Changing a nanobody against a Pedobacter DUF6266 protein

The surface this nanobody covers, on a DUF6266 family protein from an unclassified Pedobacter, combines a largely hydrophobic helical patch with neighbouring loops that carry aromatic and charged side chains. Every structure and outcome here comes from a prediction of the complex, and nothing has been measured in a laboratory.

The target, possibly one domain of a larger protein: MAKLPNGVLGNFYGKVGNIVGYTHKGQQCIRQASRKTTKAPTEAQLAQRARFSLVGRFLKPINQFLNSLPKKSKNAQARSSTAMAQVQRAMVEDGETPRIDYPEVVLCEGYGGIFDAELTPCPGGFSFRYTIPRWTRLMIEGIHVLVYLPEYEDWVIEEARFDGEQVAGTVILEDFMGQTSAEVFAIGKYCRGTKVTNSVYSGSVLITASTNPE

The starting nanobody: EVQLQASGGGLVQAGGSLRLSCAASGRTDSTEHRAWFRQAPGKEREFVTAILVADGLTSYTDSVKGRFTISRDNAKNTVYLEMNSLKPEDTAVYYCATPDTRRVRGSGRFEELVYWGQGTQVTVSS

Predicted starting complex, target first:
Amino acid sequence: MAKLPNGVLGNFYGKVGNIVGYTHKGQQCIRQASRKTTKAPTEAQLAQRARFSLVGRFLKPINQFLNSLPKKSKNAQARSSTAMAQVQRAMVEDGETPRIDYPEVVLCEGYGGIFDAELTPCPGGFSFRYTIPRWTRLMIEGIHVLVYLPEYEDWVIEEARFDGEQVAGTVILEDFMGQTSAEVFAIGKYCRGTKVTNSVYSGSVLITASTNPE
Amino acid sequence: EVQLQASGGGLVQAGGSLRLSCAASGRTDSTEHRAWFRQAPGKEREFVTAILVADGLTSYTDSVKGRFTISRDNAKNTVYLEMNSLKPEDTAVYYCATPDTRRVRGSGRFEELVYWGQGTQVTVSS
Repeated sequence: MAKLPNGVLGNFYGKVGNIVGYTHKGQQCIRQASRKTTKAPTEAQLAQRARFSLVGRFLKPINQFLNSLPKKSKNAQARSSTAMAQVQRAMVEDGETPRIDYPEVVLCEGYGGIFDAELTPCPGGFSFRYTIPRWTRLMIEGIHVLVYLPEYEDWVIEEARFDGEQVAGTVILEDFMGQTSAEVFAIGKYCRGTKVTNSVYSGSVLITASTNPE
Repeated sequence: EVQLQASGGGLVQAGGSLRLSCAASGRTDSTEHRAWFRQAPGKEREFVTAILVADGLTSYTDSVKGRFTISRDNAKNTVYLEMNSLKPEDTAVYYCATPDTRRVRGSGRFEELVYWGQGTQVTVSS
């Protein structure tokens, strides 16, 4: 323990770890570092803030949608809260900034949910086709198709129902220039509306804007 | 980890009825579905019916709809298959299964697991 007669001016001055020395009324005083919010954050604190911010921006446009889904139990946390934790598990820090590893993302947990997806680019968007195991297919009435657009930090959500034995459709984006990538997820809806599947990462597709308006 | 015991098969005349049972033991807290499959001689194993154990939602293949009924007794961890109006084409080995999904360890991904019971022979004579 440092001895601080008449303030820090004698033996030391300034910050040592979380201790700040100063002079008050001619006596050495020691106080804890002033409010932590007034000091420069540590490298670890900056990394945590960046992680939370990234995941927060990723989820914000769909939080209300996620919270509209049936919970696994009436006492479960809000789905937006559990999604926050799950997406943080999908973070990768292999460079200067963290990024989301979309194949590792889980947006919601439910029952079953292994869907084989075919995503095919088309002018202005993409088409999709899902193949679902028969034992699940006969129990669900449709799929929420969730499309994340990293360049715009926004989502498009499509409701798709069975057409025969398959769920198929097309997502057309509003006007954009050049190319943009899309990360696609699916959530199955069980009949009766009381259950959903686990979310499924369906893949990534590169979308090229239509050069000729139709 | 999950053990499935199927029973109740036998020989029956066309138009008759049988009731199959599938008792589950072991780790049943992660299995959400119970299913029946069947395999006729010289054919591939095919889906017959399934039940979502938590709320009783059921599904049936078309050829058994209206004739077969799957049900559950959650207290005994058992599902039943009531088979009525049996036809010779229902002759097969019937398998109880628990198709499930499990999180890949240390990952956000899921994989399909299927645990199979031993089969029980159903023979429909005509």

Numbering runs sequentially along each chain, with no antibody scheme. At the start, the binder's H33, F47, P99 and E112 gather around target W135, CDR2 lies against target L138, M139 and Y190, and CDR3 reaches target E104, V106 and N198. Each mutant is made from the best design so far and compared with it.

1. G106→Y puts an aromatic ring on a CDR3 glycine with no consistent target contact. The change is predicted to be damaging and is dropped. The tyrosine only grazes target D116, so it may constrain the loop while offering little in return.

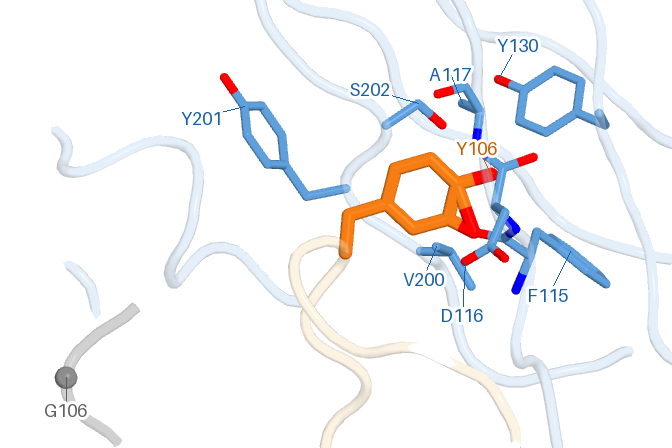
G106→Y near target D116 and Y201, with the old binder overlaid on the new pose, the old side chain gray, the new one orange and target residues blue. In every panel, a dashed line is a polar contact in that particular model; the text follows the consensus of the predictions, so the two can differ.

2. S59→M changes a CDR2 serine resting on target L138, while T101→M changes a CDR3 threonine that lies against target G112 and I114 and hydrogen-bonds to N198. The pair is predicted to be damaging and is set aside. M59 adds contact with target M139, but M101 touches only G113, and the binder's R103 loses its links to target Q86 and E109. A long side chain may crowd position 101, though either change could be responsible.

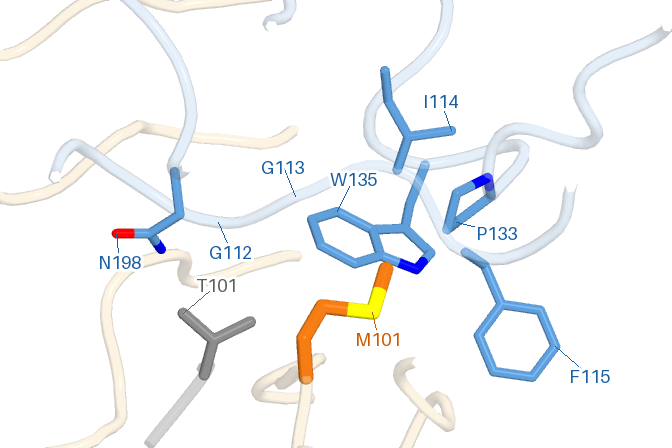
T101→M beside target G112, G113, I114 and N198.

3. L57→W enlarges a CDR2 leucine nestled among target M139, Y190, C191 and R192. With it, E112→V replaces a CDR3 glutamate that packs against and hydrogen-bonds to target W135. This mutant is predicted to be severely damaging and goes no further. Its placement is too uncertain to read new contacts, so crowding at 57 and lost support for W135 remain guesses.

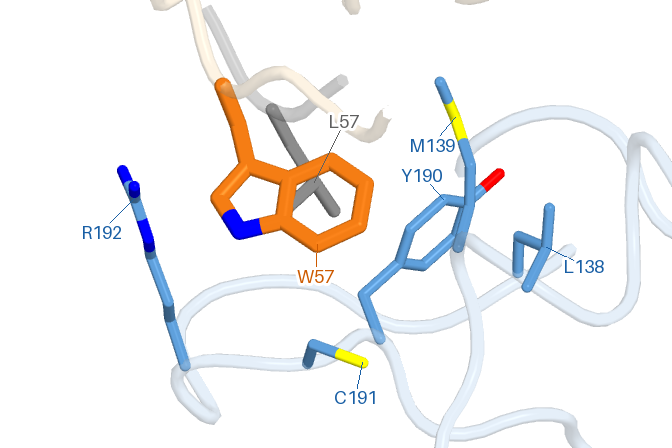
L57→W with target M139, Y190, C191 and R192.

4. S107→G removes a CDR3 hydroxyl that hydrogen-bonds to target E104. The change is predicted to be tolerated, with no clear gain, so serine stays. Glycine hardly reaches E104 and several other hydrogen bonds disappear, while the binder's G108 gains a backbone bond to target P103. The loop apparently can trade one polar arrangement for another.

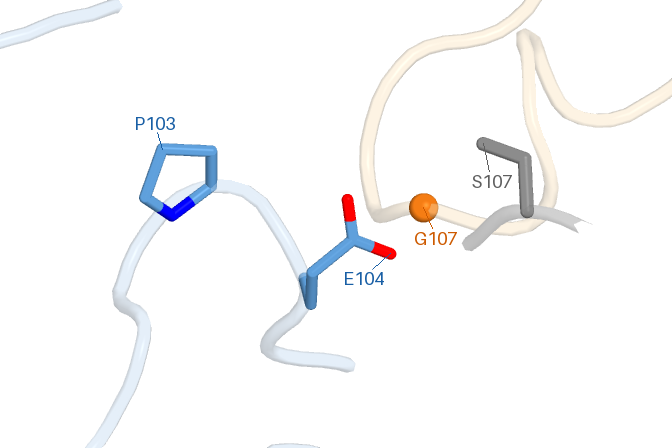
S107→G near target P103 and E104, with the old binder overlaid on the new pose.

5. E32→D shortens a CDR1 glutamate lying on target Y111, and F110→N replaces a CDR3 ring that rests on target V106 and N198. Together they are predicted to be advantageous, and both are carried forward. D32 keeps the Y111 contact and adds a hydrogen bond to the backbone of target G112, whereas N110 merely brushes target I114, F115 and V200. The new bond is a plausible source of the gain, but neither change is tested alone.

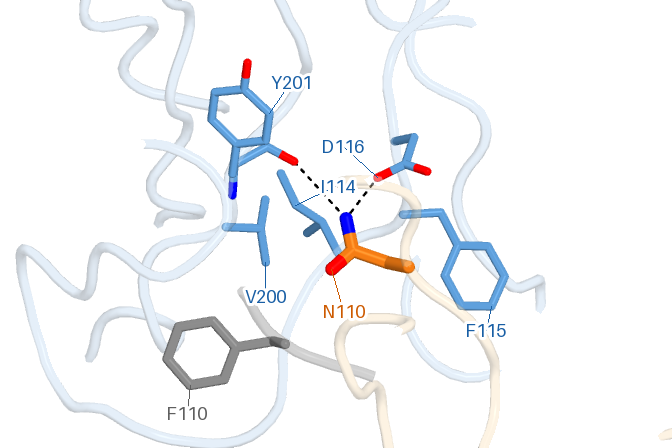
F110→N near target I114, F115 and V200, with the old binder overlaid on the new pose.

6. P99→I exchanges a proline at the base of CDR3 that sits against target W135. It is predicted to be advantageous and joins the best design so far. Isoleucine touches the same tryptophan, while the binder's L52 gains contact with target K195 and its G108 bonds to the backbone of target Y201. The branched hydrocarbon may cover the indole ring better, or removing proline may let the loop settle.

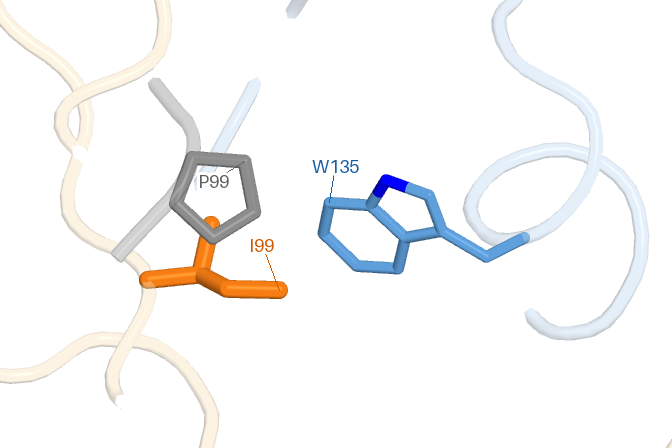
P99→I against target W135.

7. D55→W replaces a CDR2 aspartate that hydrogen-bonds to target R192 and T194 and leans on K195. G106→R changes the glycine whose backbone now bonds to target E104. The combination is predicted to be damaging, and neither is kept. W55 lies against target Y190 and K195 without the hydrogen bonds, and R106 retains only the backbone bond. A small acid probably suits this basic loop better, although bulk at 106 could also explain the loss.

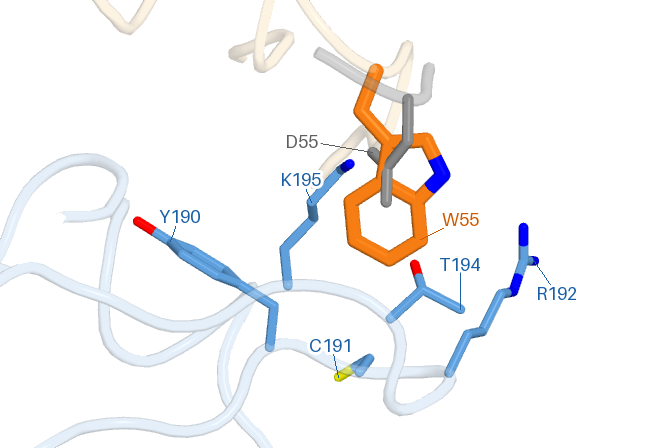
D55→W among target Y190, R192, T194 and K195.

8. T101→S takes a methyl group from the threonine, which now rests only on target G112. The predicted effect is neutral, so the change is tolerated but not adopted. Serine makes the same contact, suggesting that the methyl contributes little.

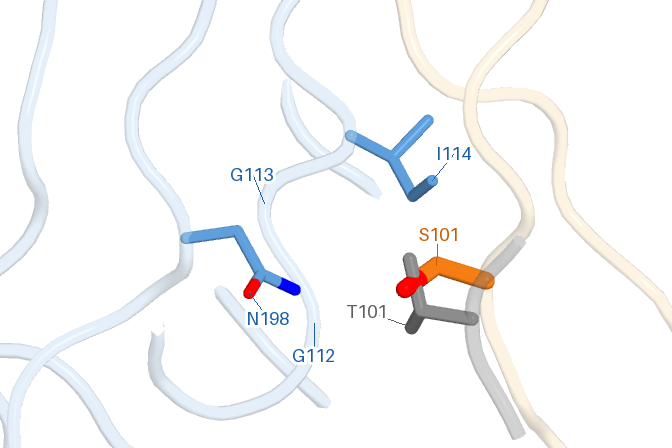
T101→S beside target G112 and N198.

9. G106→S changes the glycine whose backbone bonds to target E104, and N110→F replaces an asparagine now hydrogen-bonded to the backbone of target G113. This mutant is predicted to be advantageous and becomes the best design so far. S106 has no lasting target contact, but the restored F110 packs against target V106, F115 and N198, and the binder's R103 regains its bond to target Q86. Burying the ring is the likelier explanation, though serine may help shape the loop.

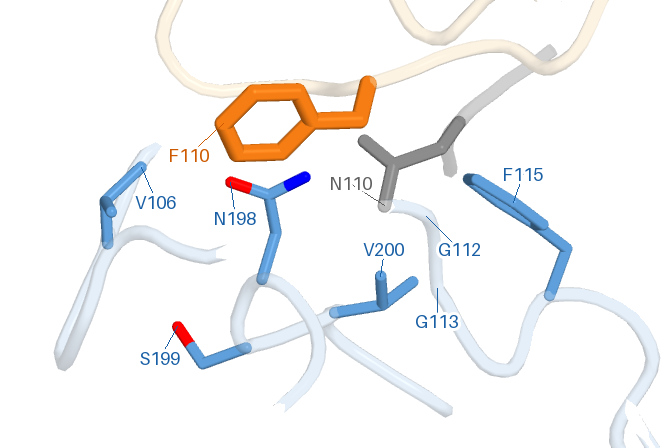
N110→F among target V106, F115 and N198.

10. R109→Y replaces a CDR3 arginine that lies along target P103 and forms a salt bridge with E104. E112→G removes the binder's glutamate from against target F115 and W135. The result is predicted to be highly damaging and is discarded. Both new residues scarcely meet the target, and the binder's F110 and V114 lose contact with target F115 and W135 respectively. Lost charge pairing and lost aromatic cover probably both matter.

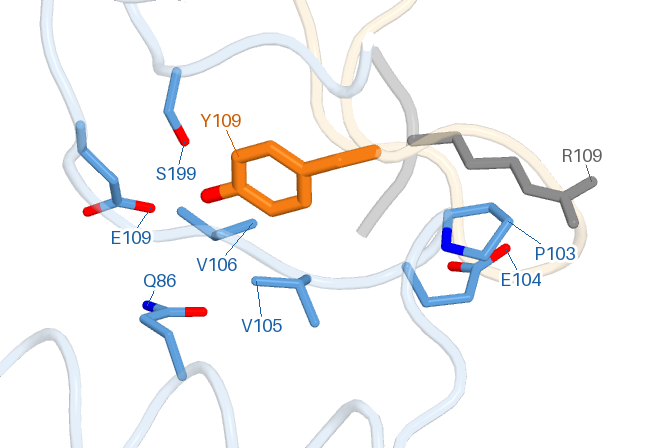
R109→Y near target P103 and E104.

11. L57→T shrinks the leucine among target M139, Y190, C191 and R192, while F110→L shrinks the ring on target V106, F115 and N198. The two are predicted to be very damaging and are left behind. The binder shifts, with T57 reaching only target M139 and L110 moving to F115, P133 and the backbone of D116. Smaller side chains seem to leave both sites underfilled, though their shares cannot be separated.

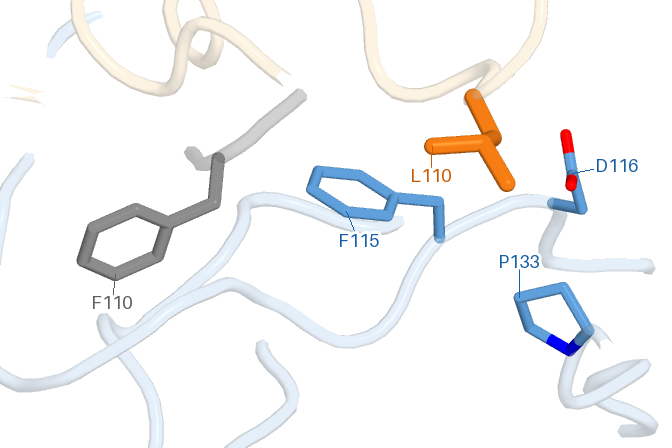
F110→L near target F115, D116 and P133, with the old binder overlaid on the new pose.

12. I51→T changes a CDR2 isoleucine that only skims target M139, and T101→Q lengthens the threonine on target G112. This pairing is predicted to be strongly damaging and is not retained. T51 still skims M139, and Q101 gains hydrogen bonds to target G112 and N198, yet the binder's H33 loses target W135. The new bonds do not explain the result; glutamine may displace its neighbours, or threonine may weaken the nanobody's core.

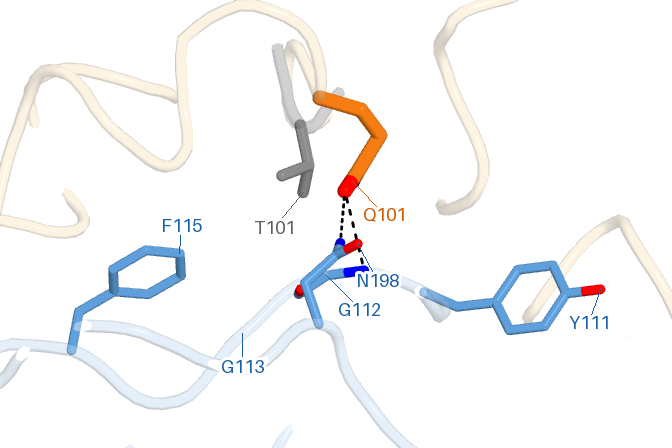
T101→Q beside target G112 and N198.

13. T58→K changes a CDR2 threonine in faint contact with target M139, and S59→P changes its neighbour, which rests on target L138 and M139. Their joint effect is predicted to be severely damaging, so both are dropped. K58 finds no stable partner and P59 keeps the serine's contacts, while the binder's F47 and L52 lose target R134 and M139 respectively. Proline lacks a backbone NH and may distort this strand, but lysine could contribute too.

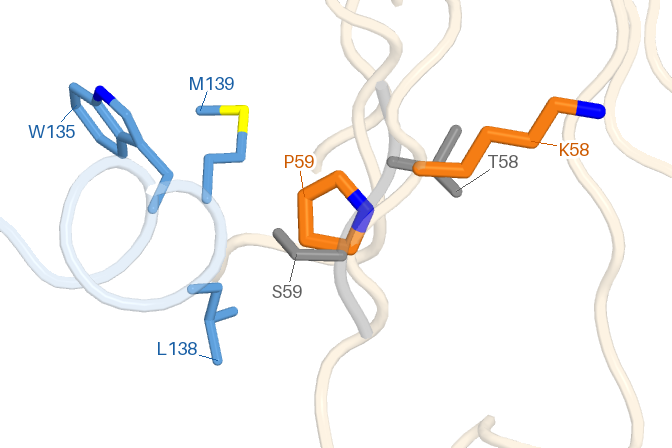
T58→K and S59→P near target W135, L138 and M139.

14. I99→G removes the side chain lying on target W135. On its own, this is predicted to be damaging, and isoleucine stays. Glycine makes only marginal contact, and the binder's H33 also leaves W135 as its A35 moves in. Taken with mutant 6, this suggests that hydrophobic bulk at 99 helps seat the tryptophan.

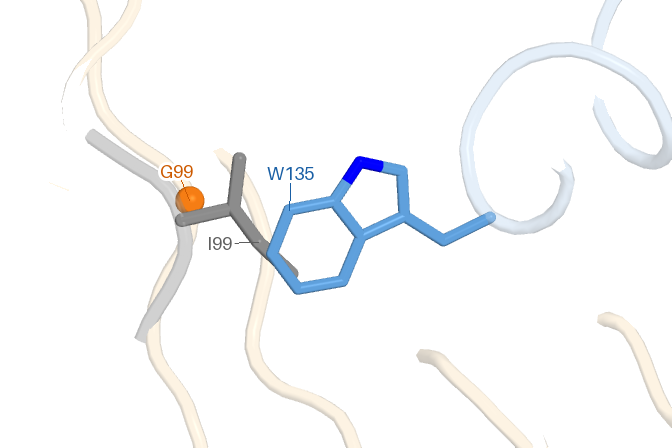
I99→G beside target W135.

15. F110→W enlarges the ring that rests on target V106, F115 and N198. The change is predicted to be highly damaging and is not kept. The binder is repositioned, W110 lands on target P133, and the binder's R103 loses target Q86 and E109. The indole is probably too large for the space phenylalanine occupies.

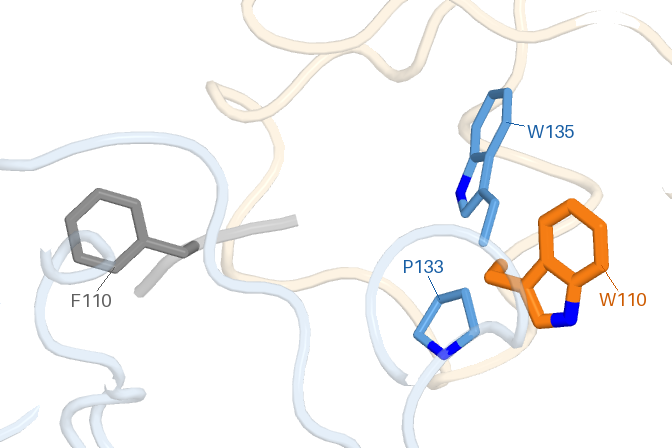
F110→W near target P133 and W135, with the old binder overlaid on the new pose.

The best design overall is mutant 9, which differs from the start by E32→D, P99→I and G106→S. Its interface is modelled with confidence and is predicted to be far better than the starting one.

Its sequence: EVQLQASGGGLVQAGGSLRLSCAASGRTDSTDHRAWFRQAPGKEREFVTAILVADGLTSYTDSVKGRFTISRDNAKNTVYLEMNSLKPEDTAVYYCATIDTRRVRSSGRFEELVYWGQGTQVTVSS

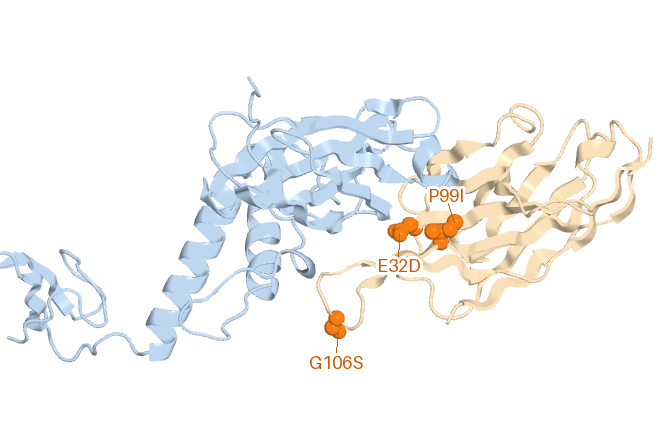
The whole final complex, with the target pale blue, the binder pale orange and the side chains that differ from the start as orange spheres.

The predictions favor a binder that encloses target W135, using isoleucine at 99 alongside H33, F37, F47, E112 and V114. They favor phenylalanine at 110 against target V106, F115 and N198, and leucine at 57 against target M139 and Y190. Around these, the preferred design has aspartate at 32 for the backbone of target G112, aspartate at 55 near target K195, and arginines at 103 and 109 for target E109 and E104. Small residues suit binder positions 101 and 106, and the hydroxyl at 107 appears dispensable.

The predictions argue most directly against tryptophan at 110, glycine at 99 and tyrosine at 106. With less certainty, because the changes came in pairs, they also discourage resizing L57, lengthening T101, placing proline at 59, or giving up the binder's R109 and E112.